The binder covered a largely hydrophobic surface on spermine/spermidine synthase from Ancylostoma, made up of a helix near the start of the target chain and neighboring β-strands. The 64-residue minibinder laid two helices against this surface and paired a strand of its own with the target's strands.

Target sequence: MDYARMMIAGLFFSTALDIRSTRKQRTLIIGMGAGVMNSYLTTIPDLPLDVTAVDNDPIMETIGKKWFHLRETPLHHVIIQDGVQFVRTAARRGQRYDGIIIDVSHNRLGPLICPTVEFLENEVIRNLAKILTERGVLIVNVATLRQFFHEANTVKSLFERYFKTCLLLPYASQNRVSSLFESTTKYSSKCA

Starting design: MKLSLEEFIELLASAFRKIRDGDPSEEAKEEAKELFQLFFERFFDDDDDDGDGYFLIGLKKKKK

Folding the sequences together gives this model.
């Protein structure tokens, strides 16, 4: 099970989306990749979610359409655009979403792998809050290098300015350091 | 043997309703985190995970 399935679950267990509702429920995904997450959301039986997926890399749209069954429909929109600009424009236009997923990563080494640092800017976080409905949920994938795990709390602090309630929910092993030391009795099998 | 996935999701949803519908105490937030940790341990906890990953969950202010 990967983190993508858990973010999808978060849309529902946060009560932002209702699996049984017949009303239009809008989801925004920034950082689409090959489109697996947004494509899954559009295939839930009897639940016509309105899904907008944004990625700045046109190669990802090509790969998604060619190899991963990515298809646009009246309820599934794929947009190649810078995510910060998309959020700014959506805020200016008064667009609202019930769920917002931010899953954008650097391709460089650094303490913070996800999200990219432009999504930590004050203006961007404020615009994310503005385009979220009152009952909506923001879900941000936060990934760090092992020795910089405290950076997740720094990210949380930046979002707390605009979101009254923020939680960090660990989805990767919290005892990865312990697992590394415990697997040293099995050194040649895992970490060598 | 109980069906745990749907039951855990409903327990999490119940915890999040407390966070949304009232003035969220630190106790209510910790309950949600603890339930998520049990959910993770039940379905995703293995020793082969290599990264530090978190979901930052942001909820807006209660409106009036």
């Amino acid at each position: 099970m990967d983190y993508a399935r858990m973010m999808i679950a978060g849309l529902f267990f946060s009560t932002a989306l209702d699996i049984r509702s017949t009303r239009k429920q809008r989801t925004l995904i920034i950082g689409m990749g090959a489109g697996v997450m947004n494509s899954y959301l559009t295939t839930i039986p009897d639940l016509p979610l309105d899904v907008t997926a944004v990625d700045n890399d046109p190669i990802m749209e090509t790969i998604g359409k060619k190899w991963f069954h990515l298809r646009e429909t009246p309820l599934h929109h794929v947009i190649i655009q810078d995510g910060v600009q998309f959020v700014r424009t959506a805020a200016r236009r008064g667009q609202r979403y019930d769920g917002i997923i931010i899953d954008v990563s650097h391709n460089r080494l650094g303490p913070l792998i996800c999200p990219t640092v432009e999504f930590l800017e004050n203006e961007v976080i404020r615009n994310l809050a503005k385009i979220l409905t009152e009952r909506g949920v923001l879900i941000v994938n936060v990934a760090t290098l092992r020795q910089f795990f405290h950076e997740a709390n720094t990210v949380k602090s930046l979002f707390e300015r605009y979101f009254k309630t923020c939680l960090l929910l660990p989805y990767a092993s919290q005892n990865r350091v312990s697992s590394l030391f415990e697997s040293t009795t099995k050194y040649s099998s895992k970490c060598a | 043997m109980k069906l745990s996935l749907e039951e855990f999701i409903e327990l999490l949803a119940s915890a999040f309703r407390k966070i949304r519908d009232g003035d969220p105490s630190e106790e209510a937030k910790e309950e949600a985190k603890e339930l998520f940790q049990l959910f993770f341990e039940r379905f995703f906890d293995d020793d082969d995970d290599d990264g530090d990953g978190y979901f930052l969950i942001g909820l807006k202010k209660k409106k009036k």

Nothing was assayed: all structures and effects on binding were computed by a model. Mutations always refer to the binder, and the residues they touched belong to the target unless stated otherwise.

## Design 1: F55R

F55, in the binder's strand, packed against Y3, M6, M7, I139 and Y171 and paired its backbone with L169. The predicted verdict on F55R was an impaired binder. The arginine held no lasting contact, probably because a charged group suited this nonpolar site poorly. The starting design remained the current lead.

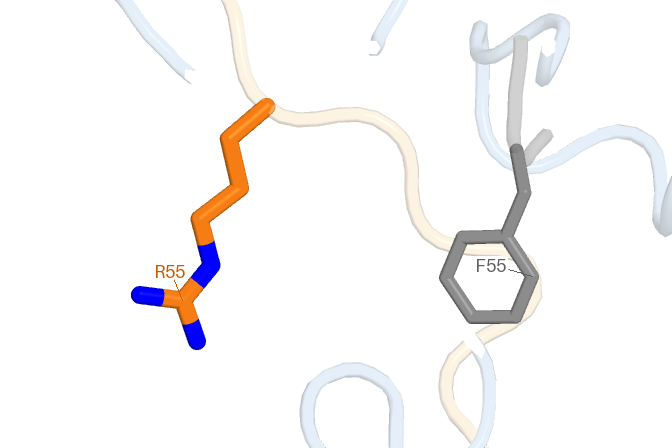
F55R, with no target residue near enough to draw; close-ups show old side chains in gray, new ones in orange and target residues in blue. In every panel, a dashed line is a polar contact in that particular model; the text goes by what most predictions agree on, which may be fewer bonds.

## Design 2: A13I, K29Q, K63R

In the helices, A13 grazed F13 and T15, and K29 rested on L167; K63, in the tail, brushed E134. These mutations probably left the binder holding less tightly, by the model's estimate, and were dropped. The isoleucine packed on target F13 and the other contacts persisted, which left the decline unexplained.

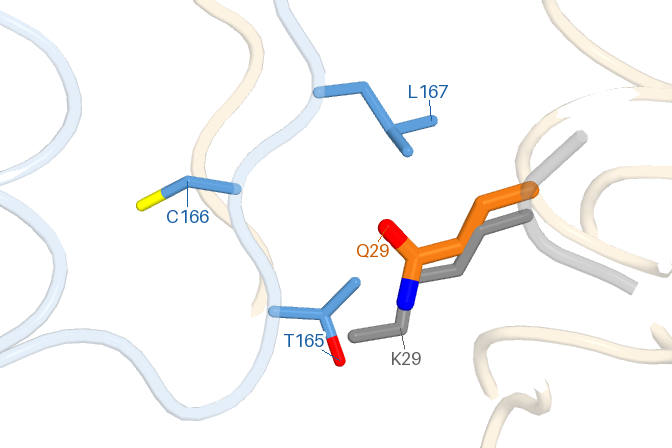
K29Q beside target T165, C166 and L167.

## Design 3: G53A

The strand residue G53 made backbone hydrogen bonds with Y171 and A172. Modelling G53A suggested essentially unchanged binding. Alanine kept the bond to Y171 and packed against that residue, but lost the bond to A172. There was apparently room for a methyl group, though it brought no advantage and was not retained.

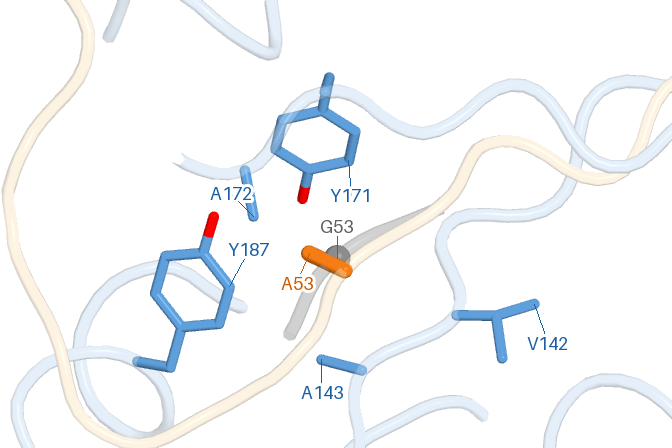
G53A near target V142, A143, Y171 and A172.

## Design 4: F16L, F44A, K61R

F16, in the first helix, lay against F13, S14 and L167, while the loop residues F44 and K61 touched M1 and M6, and K164, respectively. Relative to the current lead, this set was predicted to disfavor complex formation strongly, and was discarded. The binder could not be placed reliably. Losing two aromatic rings may have stripped away too much hydrophobic packing.

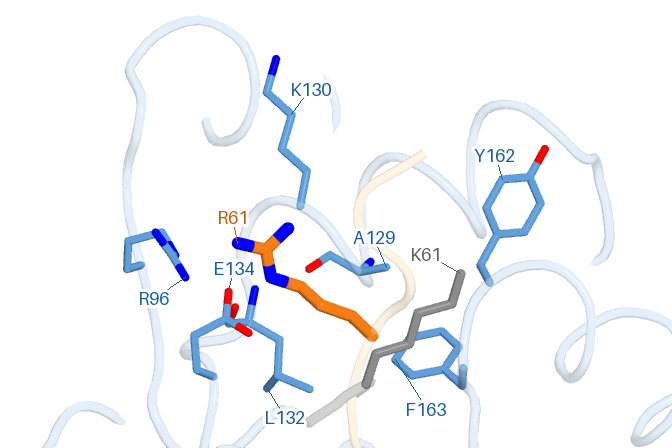
K61R, overlaid on the earlier pose, near target R96, L132, E134 and F163.

## Design 5: D50N

D50, in the loop before the strand, only skimmed R146. The modelled grip of the D50N variant neither tightened nor loosened appreciably, and the current lead stood. Asparagine lightly touched T144, L145 and R146, suggesting that little depended on this charge at that stage.

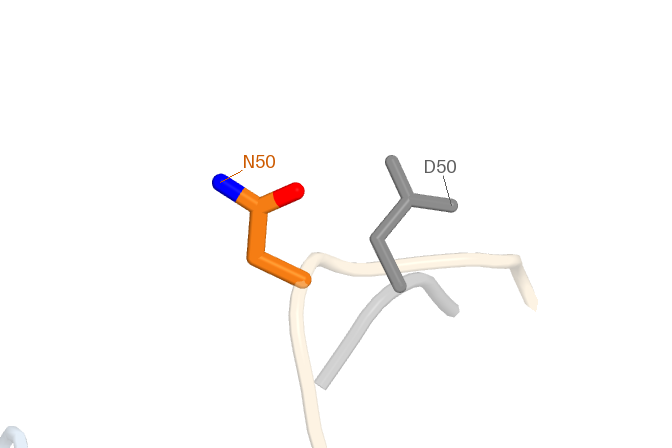
D50N, with no target residue close enough to appear.

## Design 6: F40Y, G53P, L59R

F40, in the second helix, packed on M6, Y171 and A172. In the strand, G53 bonded to the backbone of Y171 and A172, and L59 lay on V137 and T165. Upon these mutations, the complex was predicted to form far less readily, so none was kept. No dependable pose emerged. Proline lacks the amide hydrogen used in strand pairing, although the added hydroxyl or charge could also have been responsible.

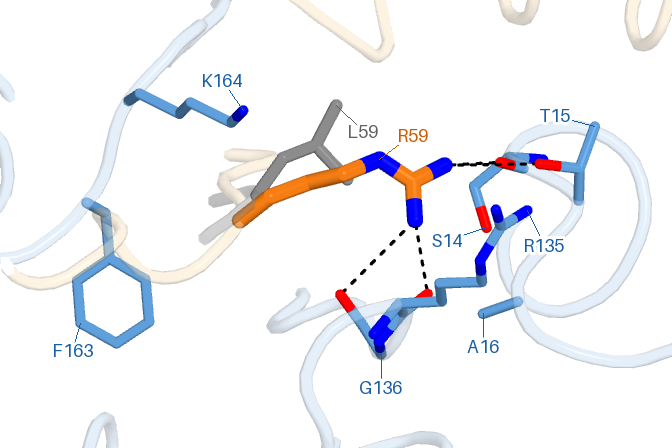
L59R near target S14, T15, R135 and K164.

## Design 7: G51D, F55L, L56M

The loop residue G51 grazed A172 and S173. F55 occupied the nonpolar site around M6 and M7, and its neighbor L56 packed on V140, K156, F159 and L168. The computed verdict was an improved binder, and this design became the current lead.

D51 reached I113, L55 retained the phenylalanine's partners except Y3, and M56 extended to C166. Flexible methionine may have filled its site better, but no mutation was tested alone. Taken with Design 1, the result suggested that position 55 needed hydrophobicity more than a ring.

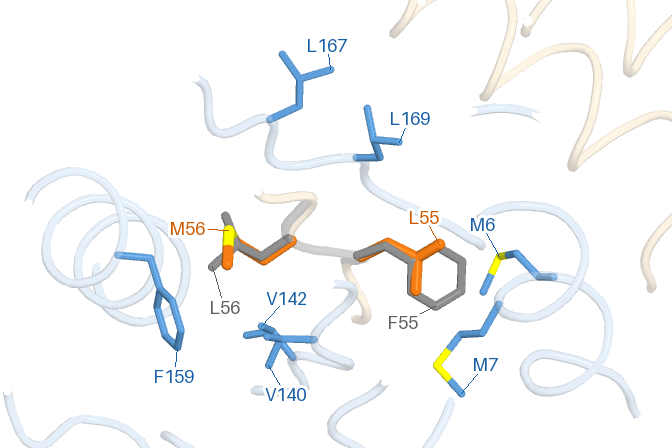
L56M and F55L among target M6, M7, V140, F159 and L169.

## Design 8: I19V, Y54A, K60L

I19, in the first helix, barely reached T165 and L167. The strand residue Y54 packed on V142, A152, L168, L169 and P170, and K60, just past the strand, hydrogen-bonded to the backbone of A129 and L132. The model indicated that the trio probably left the binder holding far less tightly, and it was set aside. Its position on the target was uncertain. Removing the tyrosine's broad packing and the lysine's bonding group were both plausible causes.

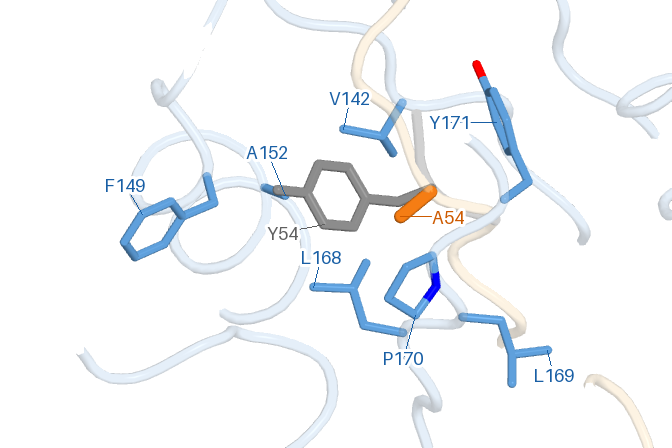
Y54A amid target V142, A152, L168 and P170.

## Design 9: I19V, K29E, I57D

I19 lay at the fringe of T165 and L167, and K29 rested on L167. I57, in the strand, packed against I139 and L169. Modelling suggested much poorer binding, and the current lead was unchanged. No trustworthy complex was obtained. Burying a carboxylate among hydrocarbon side chains is costly, which made I57D a likely, though unproven, cause.

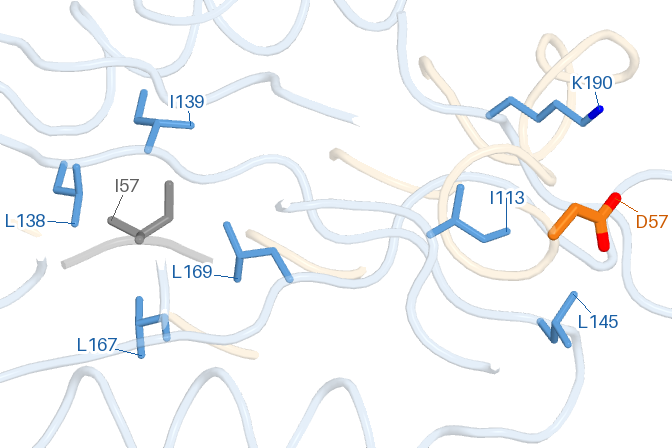
I57D, superposed on the earlier pose, near target I139, L167 and L169.

## Design 10: R20K, E31R, K63R

The binder's R20, in the first helix, hydrogen-bonded to S14, T15 and R135, close to the like charge of R135. E31, in the second helix, had no steady partner, and K63 brushed E134. Relative to the current lead, this set seemed to favor the modelled complex, and all three mutations were carried forward.

K20 bonded to T15 and the R135 backbone and packed on V137, while the binder's D21 gained a salt bridge with R135. Neither new arginine held a target contact. Lysine may have fitted better beside R135, but indirect effects of the other mutations could not be excluded.

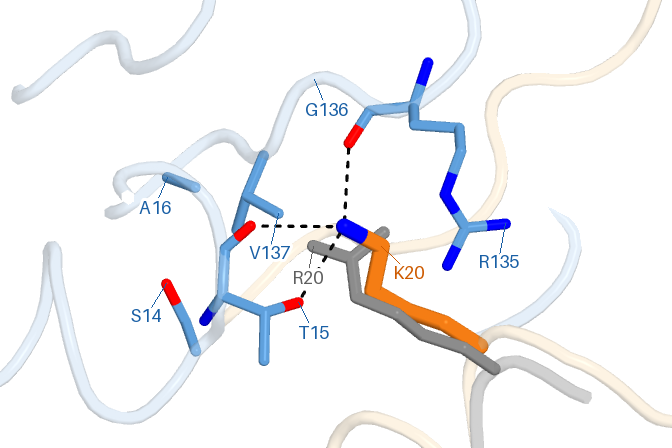
R20K near target S14, T15, R135 and V137.

## Design 11: F16W, I19L, F39L

In the helices, F16 touched F13, S14, L167 and L169, I19 skimmed T165 and L167, and F39 packed on A9 and F13. The predicted grip of this variant loosened sharply, and it was not pursued. No reliable pose was found. Although all three positions stayed hydrophobic, their new shapes may have disturbed packing on the target or between the binder's helices.

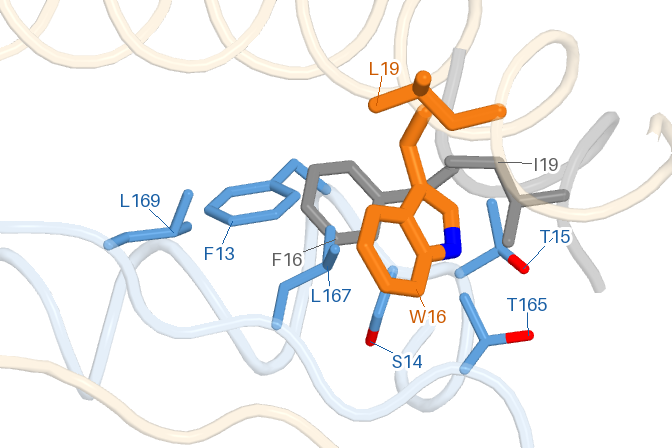
F16W and I19L near target F13, S14, T165 and L167.

## Design 12: I9K, F36V, D49Y

The helical residues I9 and F36 both packed on F13, with I9 also touching F12, and F36 touching L169 and Y171. The loop residue D49 made a backbone hydrogen bond to R146. Upon these mutations, the complex was expected to form less readily, and the current lead stayed.

K9 lost its hold, V36 no longer reached Y171, and the binder's A13 and F39 came off target F13. Y49 gained packing on Y171, A172 and K190, which apparently could not offset the thinner hydrophobic cover.

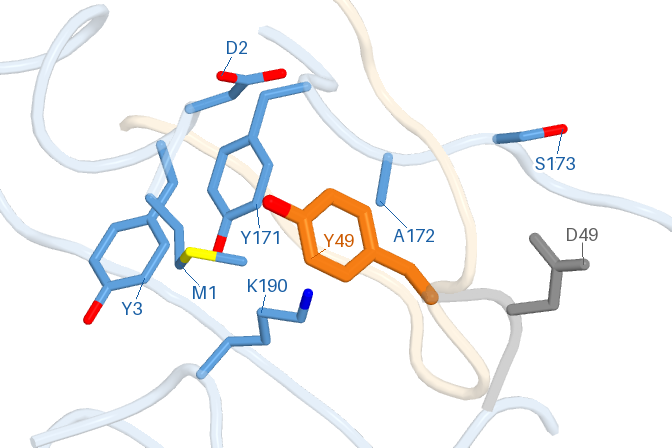
D49Y near target Y171, A172 and K190.

## Design 13: D52N

D52, at the start of the strand, paired its backbone with T144 and formed a salt bridge with R146. The predicted verdict on D52N was an improved binder, which became the current lead.

Asparagine gave up the salt bridge but kept the pairing, adding hydrogen bonds to T144 and the R146 backbone. The binder's D47 and D49 also gained salt bridges with K190. Unlike a carboxylate, an amide can donate hydrogen bonds as well as accept them, which probably suited this site.

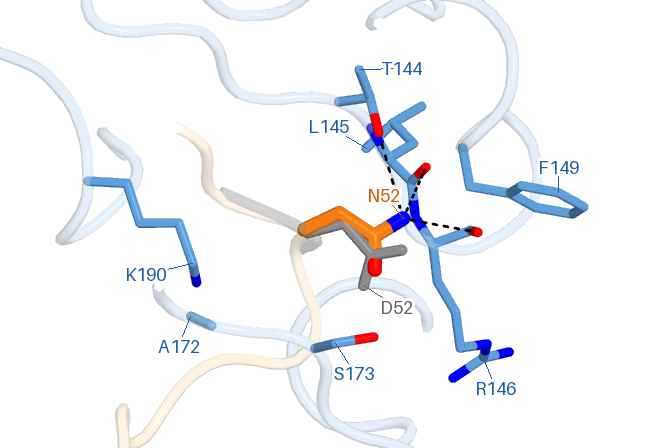
D52N beside target T144, L145 and R146.

## Design 14: E10R, F43I, N52Q

In the helices, E10 formed a salt bridge with the target's R20, and F43 had no lasting target contact. N52 bonded to T144 and R146. According to the model, these mutations probably left the binder holding far less tightly; they were dropped.

R10 now faced a like charge, and I43 still had no steady partner. Q52 kept the backbone pairing but lost the additional hydrogen bonds, perhaps because its amide reached too far. Repulsion and lost bonds may both have contributed.

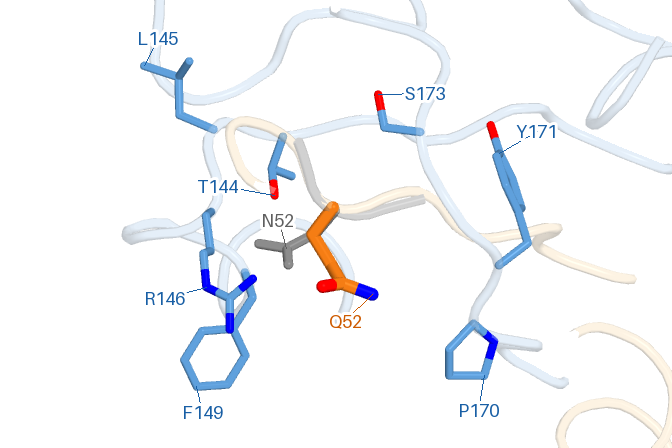
N52Q near target T144, R146 and F149.

## Design 15: D46F

The loop residue D46 barely met Q174. Modelling D46F suggested about the same binding, so it was not adopted. The ring packed on D2, Y3, M6 and Y171, but the binder's D47 lost its salt bridge with K190. Gains and losses may have cancelled.

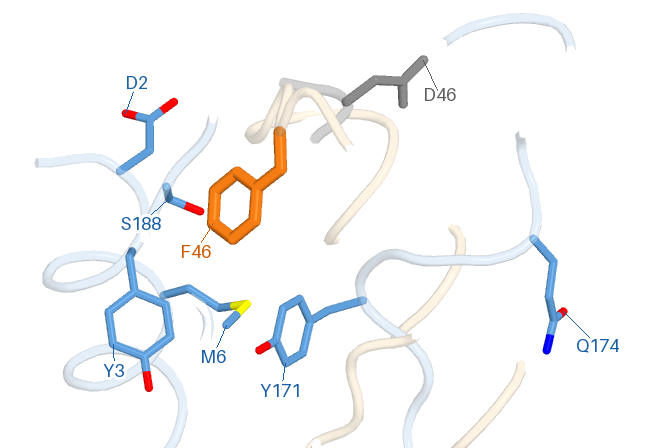
D46F near target D2, Y3, M6 and Y171.

## Design 16: F16M, G53A, G58L

F16 packed on F13, S14 and L167, while G53 and G58 paired their backbones with Y171 and L138, respectively. Relative to the current lead, the set was predicted to disfavor the complex strongly, and was rejected.

M16 kept the same partners, A53 touched Y171 and K190, and L58 pressed against L138, F159, F163 and C166. The binder's N52 lost its additional bond to T144. Since G53A alone had been neutral in the starting design, crowding at position 58 or loss of the ring at 16 seemed likelier explanations.

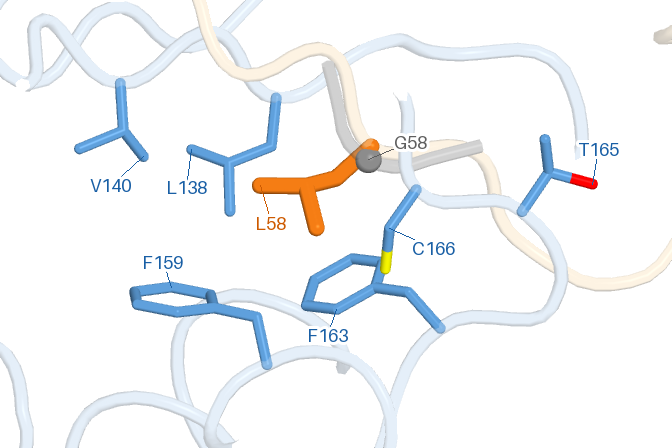
G58L among target L138, F159, F163 and C166.

## What the target asked of a binder

The best overall was Design 13, carrying R20K, E31R, G51D, D52N, F55L, L56M and K63R. It had a confidently modelled interface and was predicted to bind far better than the starting design.

Final design: MKLSLEEFIELLASAFRKIKDGDPSEEAKERAKELFQLFFERFFDDDDDDDNGYLMIGLKKKRK

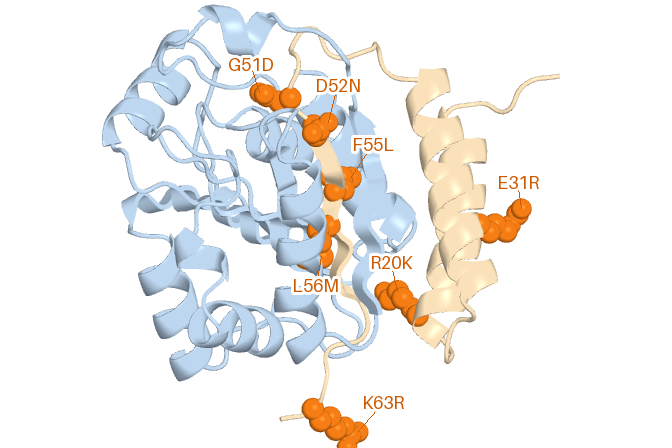
The final complex, with the target in pale blue, the binder in pale orange and side chains that differ from the start as orange spheres.

The predictions favored a binder strand at positions 52–59, backbone-paired with target strands on both sides. The preferred pattern was asparagine at 52, a small residue at 53, tyrosine at 54, hydrophobic side chains at 55–57 and 59, and glycine at 58. On the helices, I9, F16, F36, F39 and F40 covered the patch around target M6, F13 and L167. At the margins, binder E10 met target R20, K20 and D21 met R135, and the acidic loop met R146 and K190.

The predictions argued against charge at position 55 and, less directly, against charge at 9, 57 or 59, a positive residue at 10, proline in the strand, bulk at 58 and replacement of the aromatics at 16, 36 or 54. Those further cautions came from combined mutations, so individual effects remained uncertain. Extra contacts alone did not ensure better predicted binding.